# Designing a minibinder against a Vibrio NTF2 family protein

The target was a nuclear transport factor 2 family protein from Vibrio, or possibly one domain of it. Its site was formed by several strands, the neighboring loops and one side of a helix, and it mixed aromatic and aliphatic side chains with polar and charged ones.

Target sequence: MTSKEVRKPEFLALLDELHNAMVAVDINRLDDMLEDDYSLHHITGYEQPKREWFDVMIDHSFDYHNIRVNTDSLVLAISGSGNSAIVSGKGIFDATINGMHSPWRLEFTHEWYYHITGWRLVCSRYRSY

The starting design was a 63-residue minibinder that met this site through its second helix.

Starting sequence: GHMNKKQKKERIKVLQPRVAGLKAALKFVKDNTADTDLEAGMVINYLIEAIFVDELEIKKNRQ

Predicted complex (target, then binder):
């Protein structure tokens, strides 16, 4: 069994936990999952800081309703040391931004680093598909 | 750089008509494309995000 086959279920669980926290606006859980200097790179190229992203979720100007990932689209790349991972895939992010509801067809790329307390998310990059 | 109160007001004056133009473009695309047009959907989503970024900057400059 390859290391990707063993590690892919772990990253599927991390993605599910991340997405559930986003829909629930579980800021405490998100804060634990994300590095202090995490940034979200929007489809426009805007690099949103961690705290600002939390603020726009809290005030519902950026409101996630449901997130469905195409598991067949997932690609996992783990560094030789095993301390970093890049997870990419496609999903439908049902969300409302500033009152404008849309199904967002997004390709995500998540960069994770391993710490003594577990994997933490360094950055997320989004593109439309 | 930190912007003073005057500079923040001038930035808002630039952004407000830009947001209005983006909203007009968004309405035009939505009114003239089918819901099933995936390429139009990508444009719609980009315009929504561009409006979001500009409105967020306006909000920050009012604080």
């Amino acid at each position: 069994m390859t290391s990707k086959e063993v590690r892919k279920p772990e990253f599927l669980a991390l993605l599910d936990e991340l997405h559930n926290a986003m829909v629930a606006v579980d800021i405490n859980r998100l804060d634990d999952m994300l590095e202090d200097d995490y940034s979200l790179h929007h489809i426009t190229g805007y690099e949103q800081p961690k705290r600002e992203w939390f603020d726009v979720m809290i005030d519902h100007s950026f409101d996630y309703h449901n997130i469905r990932v195409n598991t067949d689209s997932l690609v996992l790349a783990i560094s030789g040391s095993g301390n970093s991972a890049i997870v990419s895939g496609k999903g439908i992010f049902d969300a409302t931004i500033n009152g404008m509801h849309s199904p967002w067809r997004l390709e995500f790329t998540h960069e994770w680093y391993y710490h003594i307390t577990g994997w933490r998310l360094v950055c997320s990059r989004y593109r439309s598909y | 750089g930190h912007m003073n109160k005057k500079q923040k007001k001038e930035r808002i004056k630039v952004l407000q008509p830009r947001v209005a133009g983006l909203k007009a473009a968004l309405k035009f695309v939505k009114d003239n494309t089918a819901d099933t047009d995936l390429e139009a959907g990508m444009v719609i989503n980009y315009l929504i995000e561009a409006i979001f970024v500009d409105e967020l900057e306006i909000k920050k400059n009012r604080q």

Nothing was measured in a lab; the structures and the effect of every swap were computed predictions. Each mutant carried a single swap in the binder and was compared with the working design, the best one up to that point.

## The two ends of the contact surface

The first mutant, M42K, changed a methionine early in the second helix that lay against the target's Ser128 and Tyr129. It ranked higher than the start and became the working design. Lysine touched the same two residues, so the contacts did not explain the gain. Its flexible chain may have preserved the fit while offering a charged tip to water.

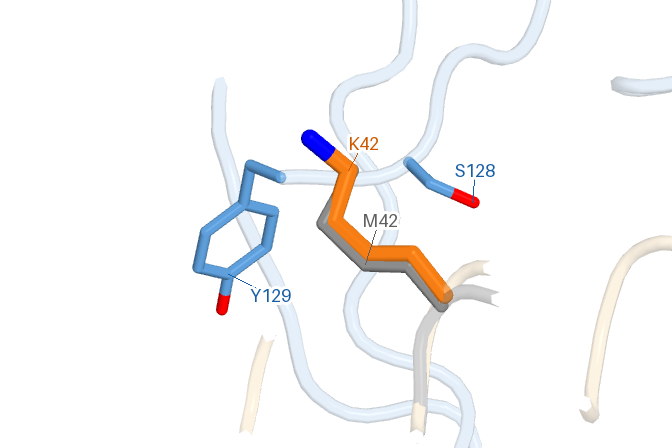
The M42K swap beside the target's Ser128 and Tyr129, with the old side chain in gray, the new one in orange and target residues in blue. Throughout, dashed lines are the polar contacts of just the one model drawn; only those that persist from model to model count as bonds in the text.

One turn earlier, L38I replaced a leucine that rested on the target's Arg105. The ranking was essentially unchanged, and leucine stayed. Isoleucine reached the same arginine, suggesting that this contact tolerated either branching pattern.

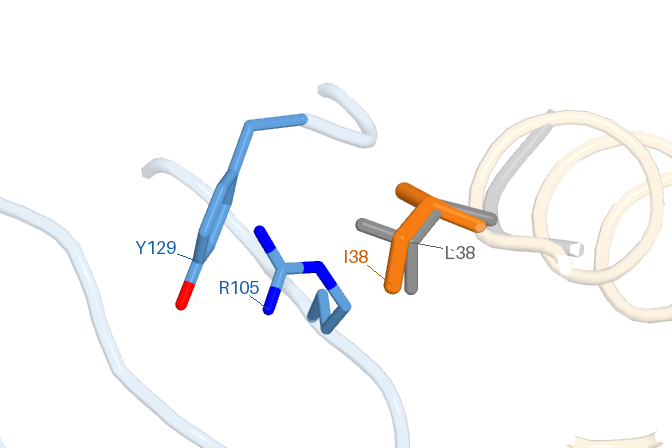
L38I with the target's Arg105 and Tyr129.

Toward the other end of the helix, the binder's Leu56 touched Glu52 and Val56 of the target. The L56E mutant was predicted to bind far worse and was dropped. The new glutamate sat close to the target's Glu52, so the swap probably traded a nonpolar contact for repulsion between two negative charges.

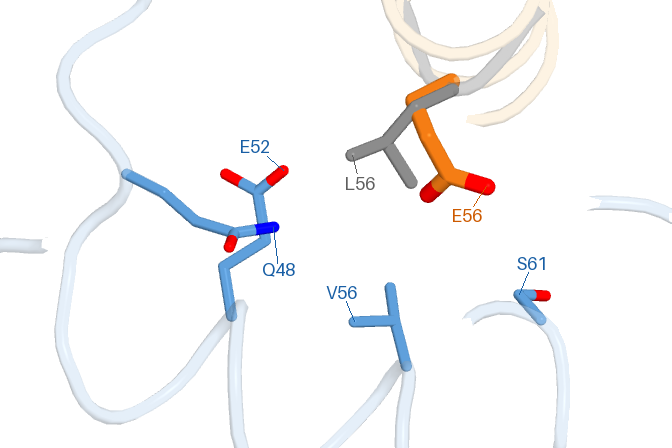
L56E with the target's Gln48, Glu52, Val56 and Ser61.

## The middle of the helix and its flanks

N45Y altered an asparagine that hydrogen-bonded to the target's Ser102 and leaned on Trp104. This swap was predicted to strengthen binding and was carried forward. Tyrosine gave up the hydrogen bond but spread across the target's Ile43, Ile97, Trp104 and Leu106, a hydrophobic patch that likely suited a broad ring better than a small amide.

The surroundings shifted too. Leu26 and Lys30 in the binder's first helix now reached the target's Met100, and the binder's Ile44 met Trp104, while binder residues Glu49, Phe52 and Leu56 each lost some contact.

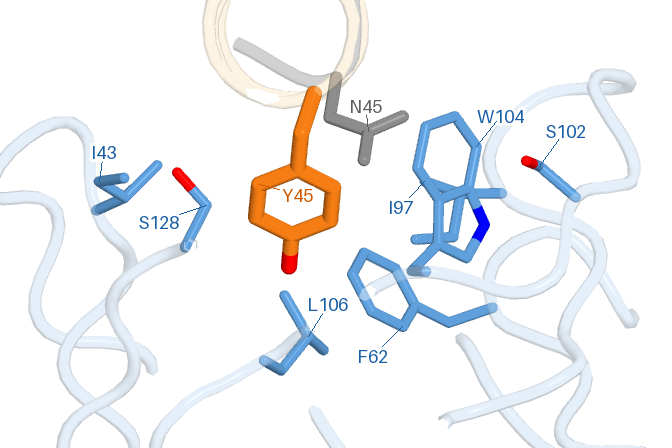
N45Y among the target's Ile43, Ile97, Ser102, Trp104 and Leu106.

Next came I48F, at a mid-helix isoleucine nestled against the target's Ile97, Asn98 and Met100. The mutant ranked far lower and was discarded. Phenylalanine touched Ile97, Met100 and Trp104, but the binder's Tyr45 moved off Ile97 toward Arg127 and Ser128, and its Ile44 left Trp104. The ring may have been too bulky to fit without displacing its neighbors.

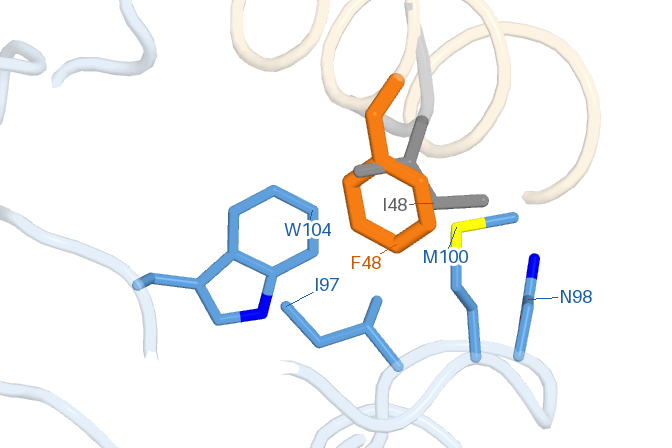
I48F with the target's Ile97, Asn98, Met100 and Trp104.

K42W revisited the lysine lying along the target's Ser128 and Tyr129. The result was expected to be a much weaker binder, so lysine remained. Tryptophan kept both contacts and even added a hydrogen bond to the backbone of Tyr129, yet the binder's Tyr45 again slipped from Ile97 toward Ser128. A rigid, bulky side chain perhaps disturbed the seating of the helix in a way that slender methionine and lysine did not.

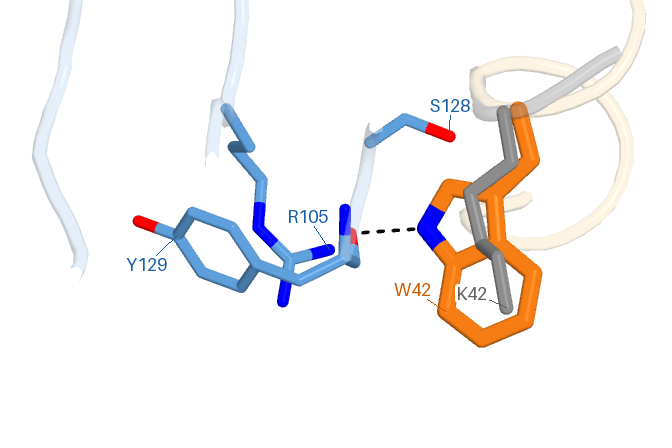
K42W near the target's Arg105, Ser128 and Tyr129.

Late in the helix, the binder's Lys60 formed a salt bridge with the target's Glu52 and a hydrogen bond with the target's Tyr46. Reversing its charge with K60E was predicted to weaken binding, and the swap was not kept. Both interactions vanished, and the glutamate lay near Glu52. As with L56E, an acid seemed poorly suited to this acidic neighbor.

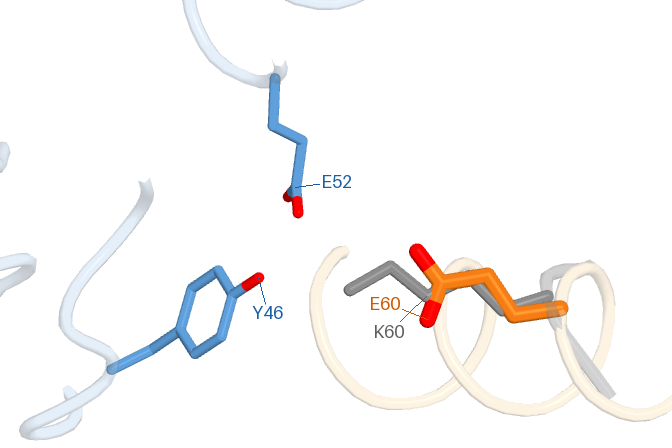
K60E facing the target's Tyr46 and Glu52.

Y45V exchanged the tyrosine that covered the target's Ile43, Ile97, Trp104 and Leu106. This mutant ranked much lower and was set aside. Valine reached only Ile43 and Trp104, and although the binder's Phe52 and Leu56 gained contacts, its Lys60 lost the hydrogen bond to the target's Tyr46. Being hydrophobic was apparently not enough; the side chain also had to span the patch.

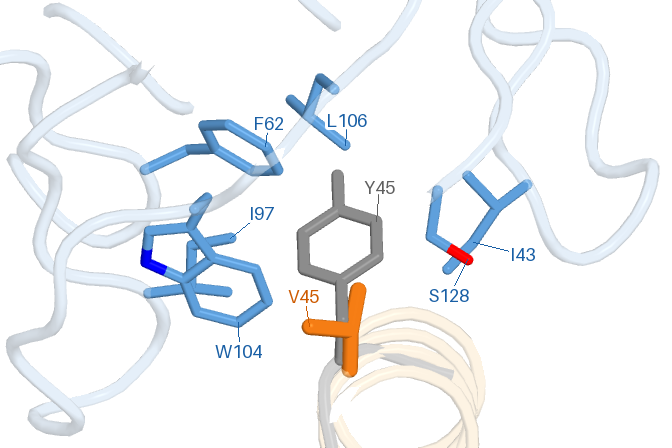
Y45V among the target's Ile43, Ile97, Trp104 and Leu106.

In the working design, the binder's Leu56 now touched only the target's Glu52. With L56F, the design was predicted to bind worse, and leucine was retained. Phenylalanine contacted both Glu52 and Val56 of the target, while the binder's Ile48 drew away from Asn98. These changes offered no clear explanation, though a ring may have fitted this spot less comfortably than leucine.

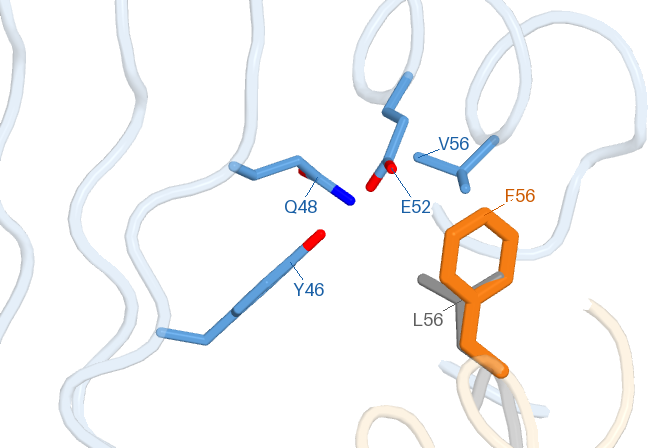
L56F with the target's Tyr46, Gln48, Glu52 and Val56.

I48R returned to the isoleucine beside the target's Ile97, Asn98 and Met100. The mutant was expected to be a far weaker binder and was rejected. It could not be placed reliably on the target, so no new contacts could be read. A long, charged side chain was plausibly costly to bury in such nonpolar surroundings.

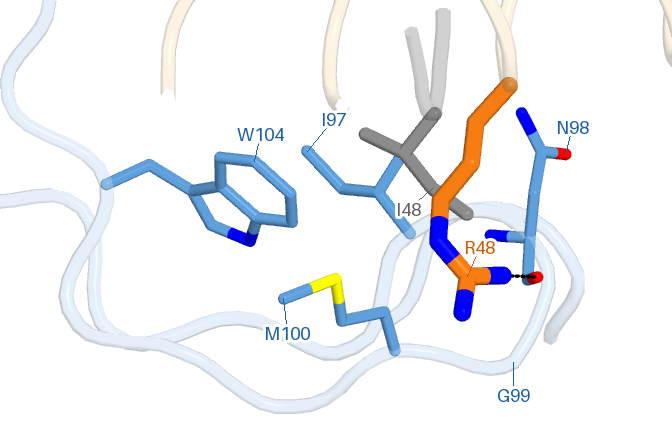
I48R with the target's Ile97, Asn98, Gly99, Met100 and Trp104.

## Around the target's Met100, Ile97 and Phe62

The binder's Ile44 lay against the target's Trp104, and I44L changed only its branching. The mutant ranked higher and took over as the working design. Leucine touched Met100 instead. The binder's Tyr45 gained Ser128 and its Phe52 gained Ser61 and Ile97, while both Ile48 and Phe52 left Asn98. Leucine's shape, or its greater preference for helices, may have let the whole face settle more snugly.

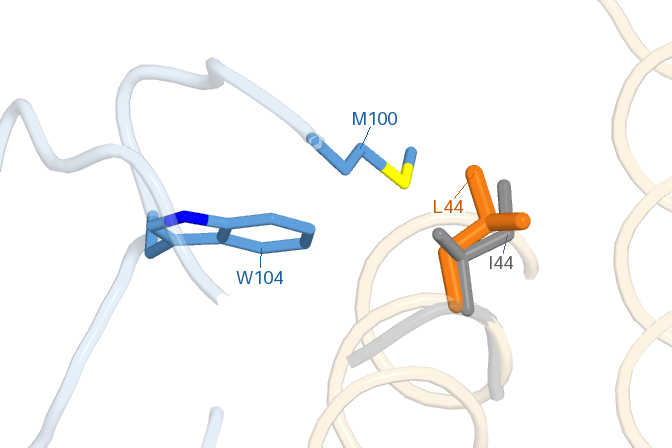
I44L beside the target's Met100 and Trp104.

L44K then put a lysine in place of that leucine on the target's Met100. Binding was predicted to weaken, so the leucine stayed. Lysine still touched Met100, but the binder's Phe52 lost Ser61 and Ile97, and its Leu56 shifted from the target's Val56 to Tyr46. Lysine also favors helices, so leucine's nonpolar shape was probably part of its advantage.

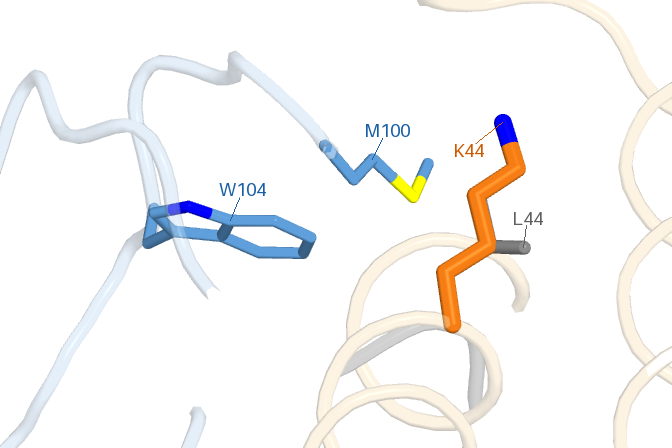
L44K beside the target's Met100 and Trp104.

F52Q replaced the binder's phenylalanine that sat among the target's His42, Val56, Ser61, Phe62 and Ile97. This mutant was predicted to bind much worse and went no further. Glutamine hydrogen-bonded to Ser61 and still touched Phe62, but lost the rest. The polar bond seemed a poor substitute for a ring filling a largely hydrophobic hollow.

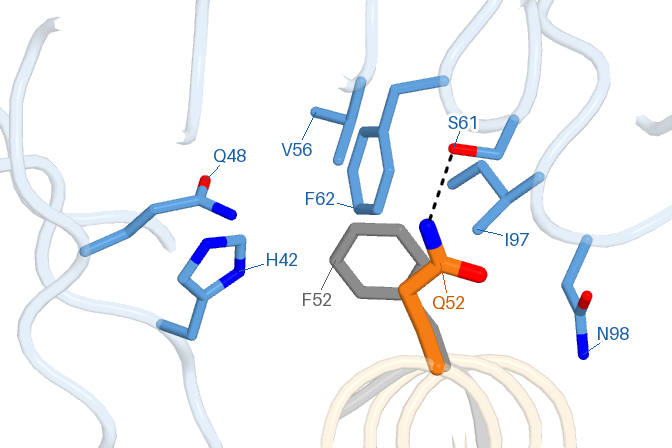
F52Q among the target's His42, Val56, Ser61, Phe62 and Ile97.

By this stage the binder's Ile48 was tucked against the target's Ile97, Met100 and Trp104. I48K ranked far below the working design and was not adopted. As with arginine, the prediction settled on no trustworthy arrangement of the complex, supporting the inference that this pocket did not accept a long, positively charged side chain.

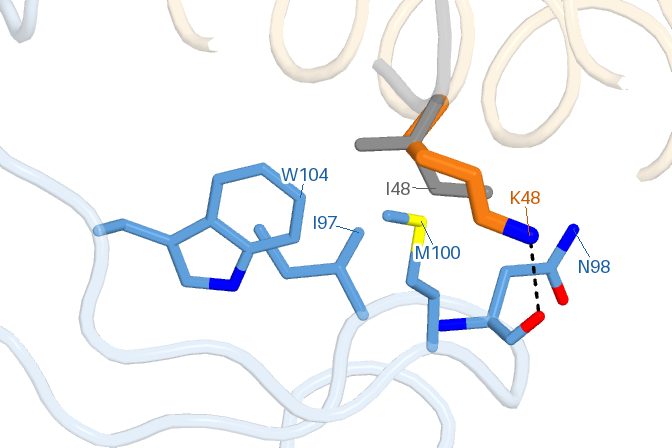
I48K with the target's Ile97, Asn98, Met100 and Trp104.

Y45L changed the tyrosine that now contacted the target's Ile43, Ile97, Trp104, Leu106 and Ser128. A weaker binder was expected from this swap, and tyrosine was kept. Leucine held Ile43, Trp104 and Leu106 but missed the other two, and several neighboring contacts rearranged. Asparagine, valine and leucine all covered less of this patch than tyrosine, which likely explained their lower rankings.

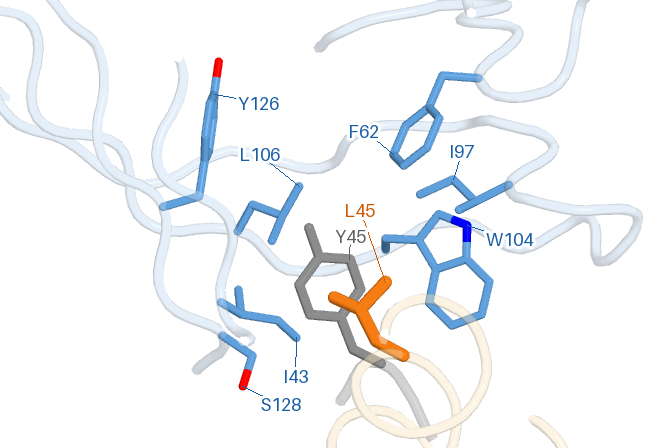
Y45L among the target's Ile43, Ile97, Trp104, Leu106 and Ser128.

I51S altered a binder isoleucine that only grazed the target's Asn98. The mutant ranked about level with the working design, which was left as it was. Serine formed a hydrogen bond to Asn98, and the binder's Ile48 and Phe52 also touched that residue. At this edge, a new hydrogen bond may have done little more than replace one with water.

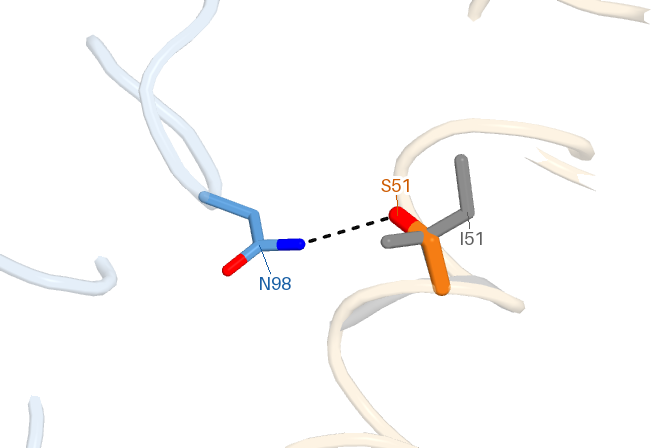
I51S next to the target's Asn98.

I48V shortened the isoleucine lying against the target's Ile97, Met100 and Trp104. Predicted binding hardly changed, and isoleucine remained. Valine preserved all three contacts. Taken with the phenylalanine, arginine and lysine mutants, this suggested that the pocket preferred a compact, nonpolar side chain.

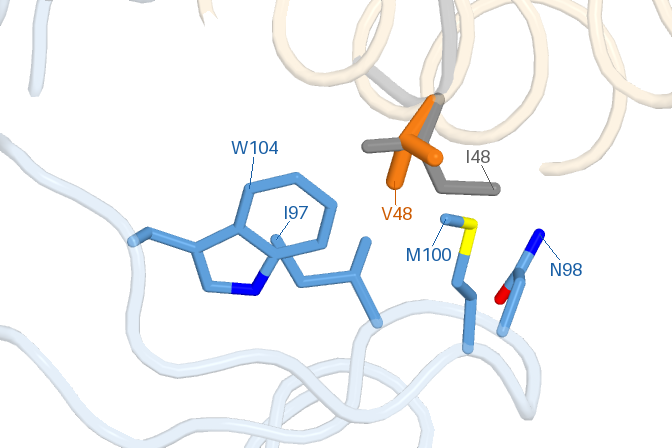
I48V with the target's Ile97, Asn98, Met100 and Trp104.

F52E placed a glutamate where the binder's ring met the target's His42, Val56, Ser61, Phe62 and Ile97. It ranked lower and was not carried forward. Glutamate hydrogen-bonded to Ser61 and Asn98 and stayed against Phe62, but gave up the other nonpolar contacts. The bond to Asn98 might explain why it cost less than glutamine, although neither polar residue made up for the ring.

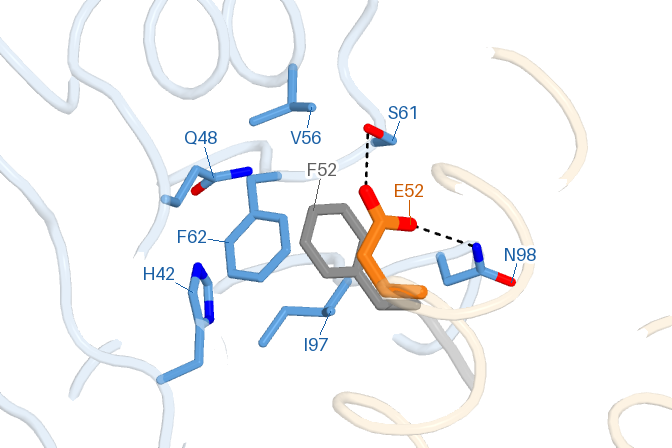
F52E with the target's His42, Val56, Ser61, Phe62, Ile97 and Asn98.

## The interface as a whole

The best design combined M42K, N45Y and I44L. It ranked far higher than the start, and its interface was predicted with confidence.

Final sequence: GHMNKKQKKERIKVLQPRVAGLKAALKFVKDNTADTDLEAGKVLYYLIEAIFVDELEIKKNRQ

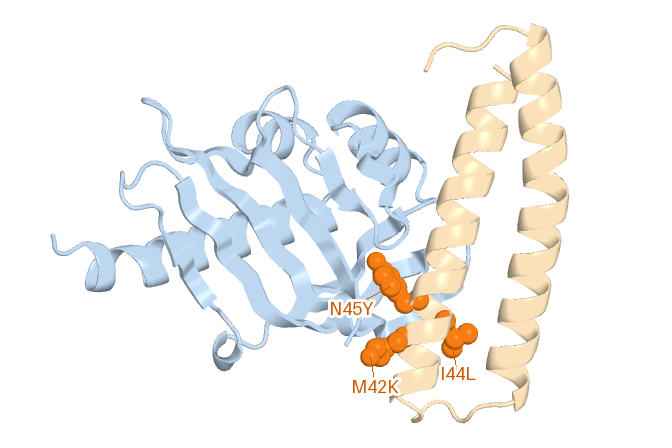
The whole final complex, with the target in pale blue, the binder in pale orange and the side chains that differ from the start as orange spheres.

The predictions favored a hydrophobic center on the binder's second helix, with a distinct shape at each position. They preferred a broad tyrosine at 45 across the target's Ile43, Ile97, Trp104 and Leu106, a compact isoleucine or valine at 48 against Ile97, Met100 and Trp104, and phenylalanine at 52 beside Phe62. Leucine did best at binder position 44, on the target's Met100, and at 56, on the target's Glu52 and Val56.

On the flanks, they favored a flexible lysine at binder position 42 and a lysine at 60 to pair with the target's Glu52, while 38 and 51 each tolerated the one alternative tried. They disfavored acids near the target's Glu52, bulky rings at binder positions 42, 48 and 56, positive charges at 44 and 48, smaller side chains at 45, and polar ones at 52, even when those made new hydrogen bonds.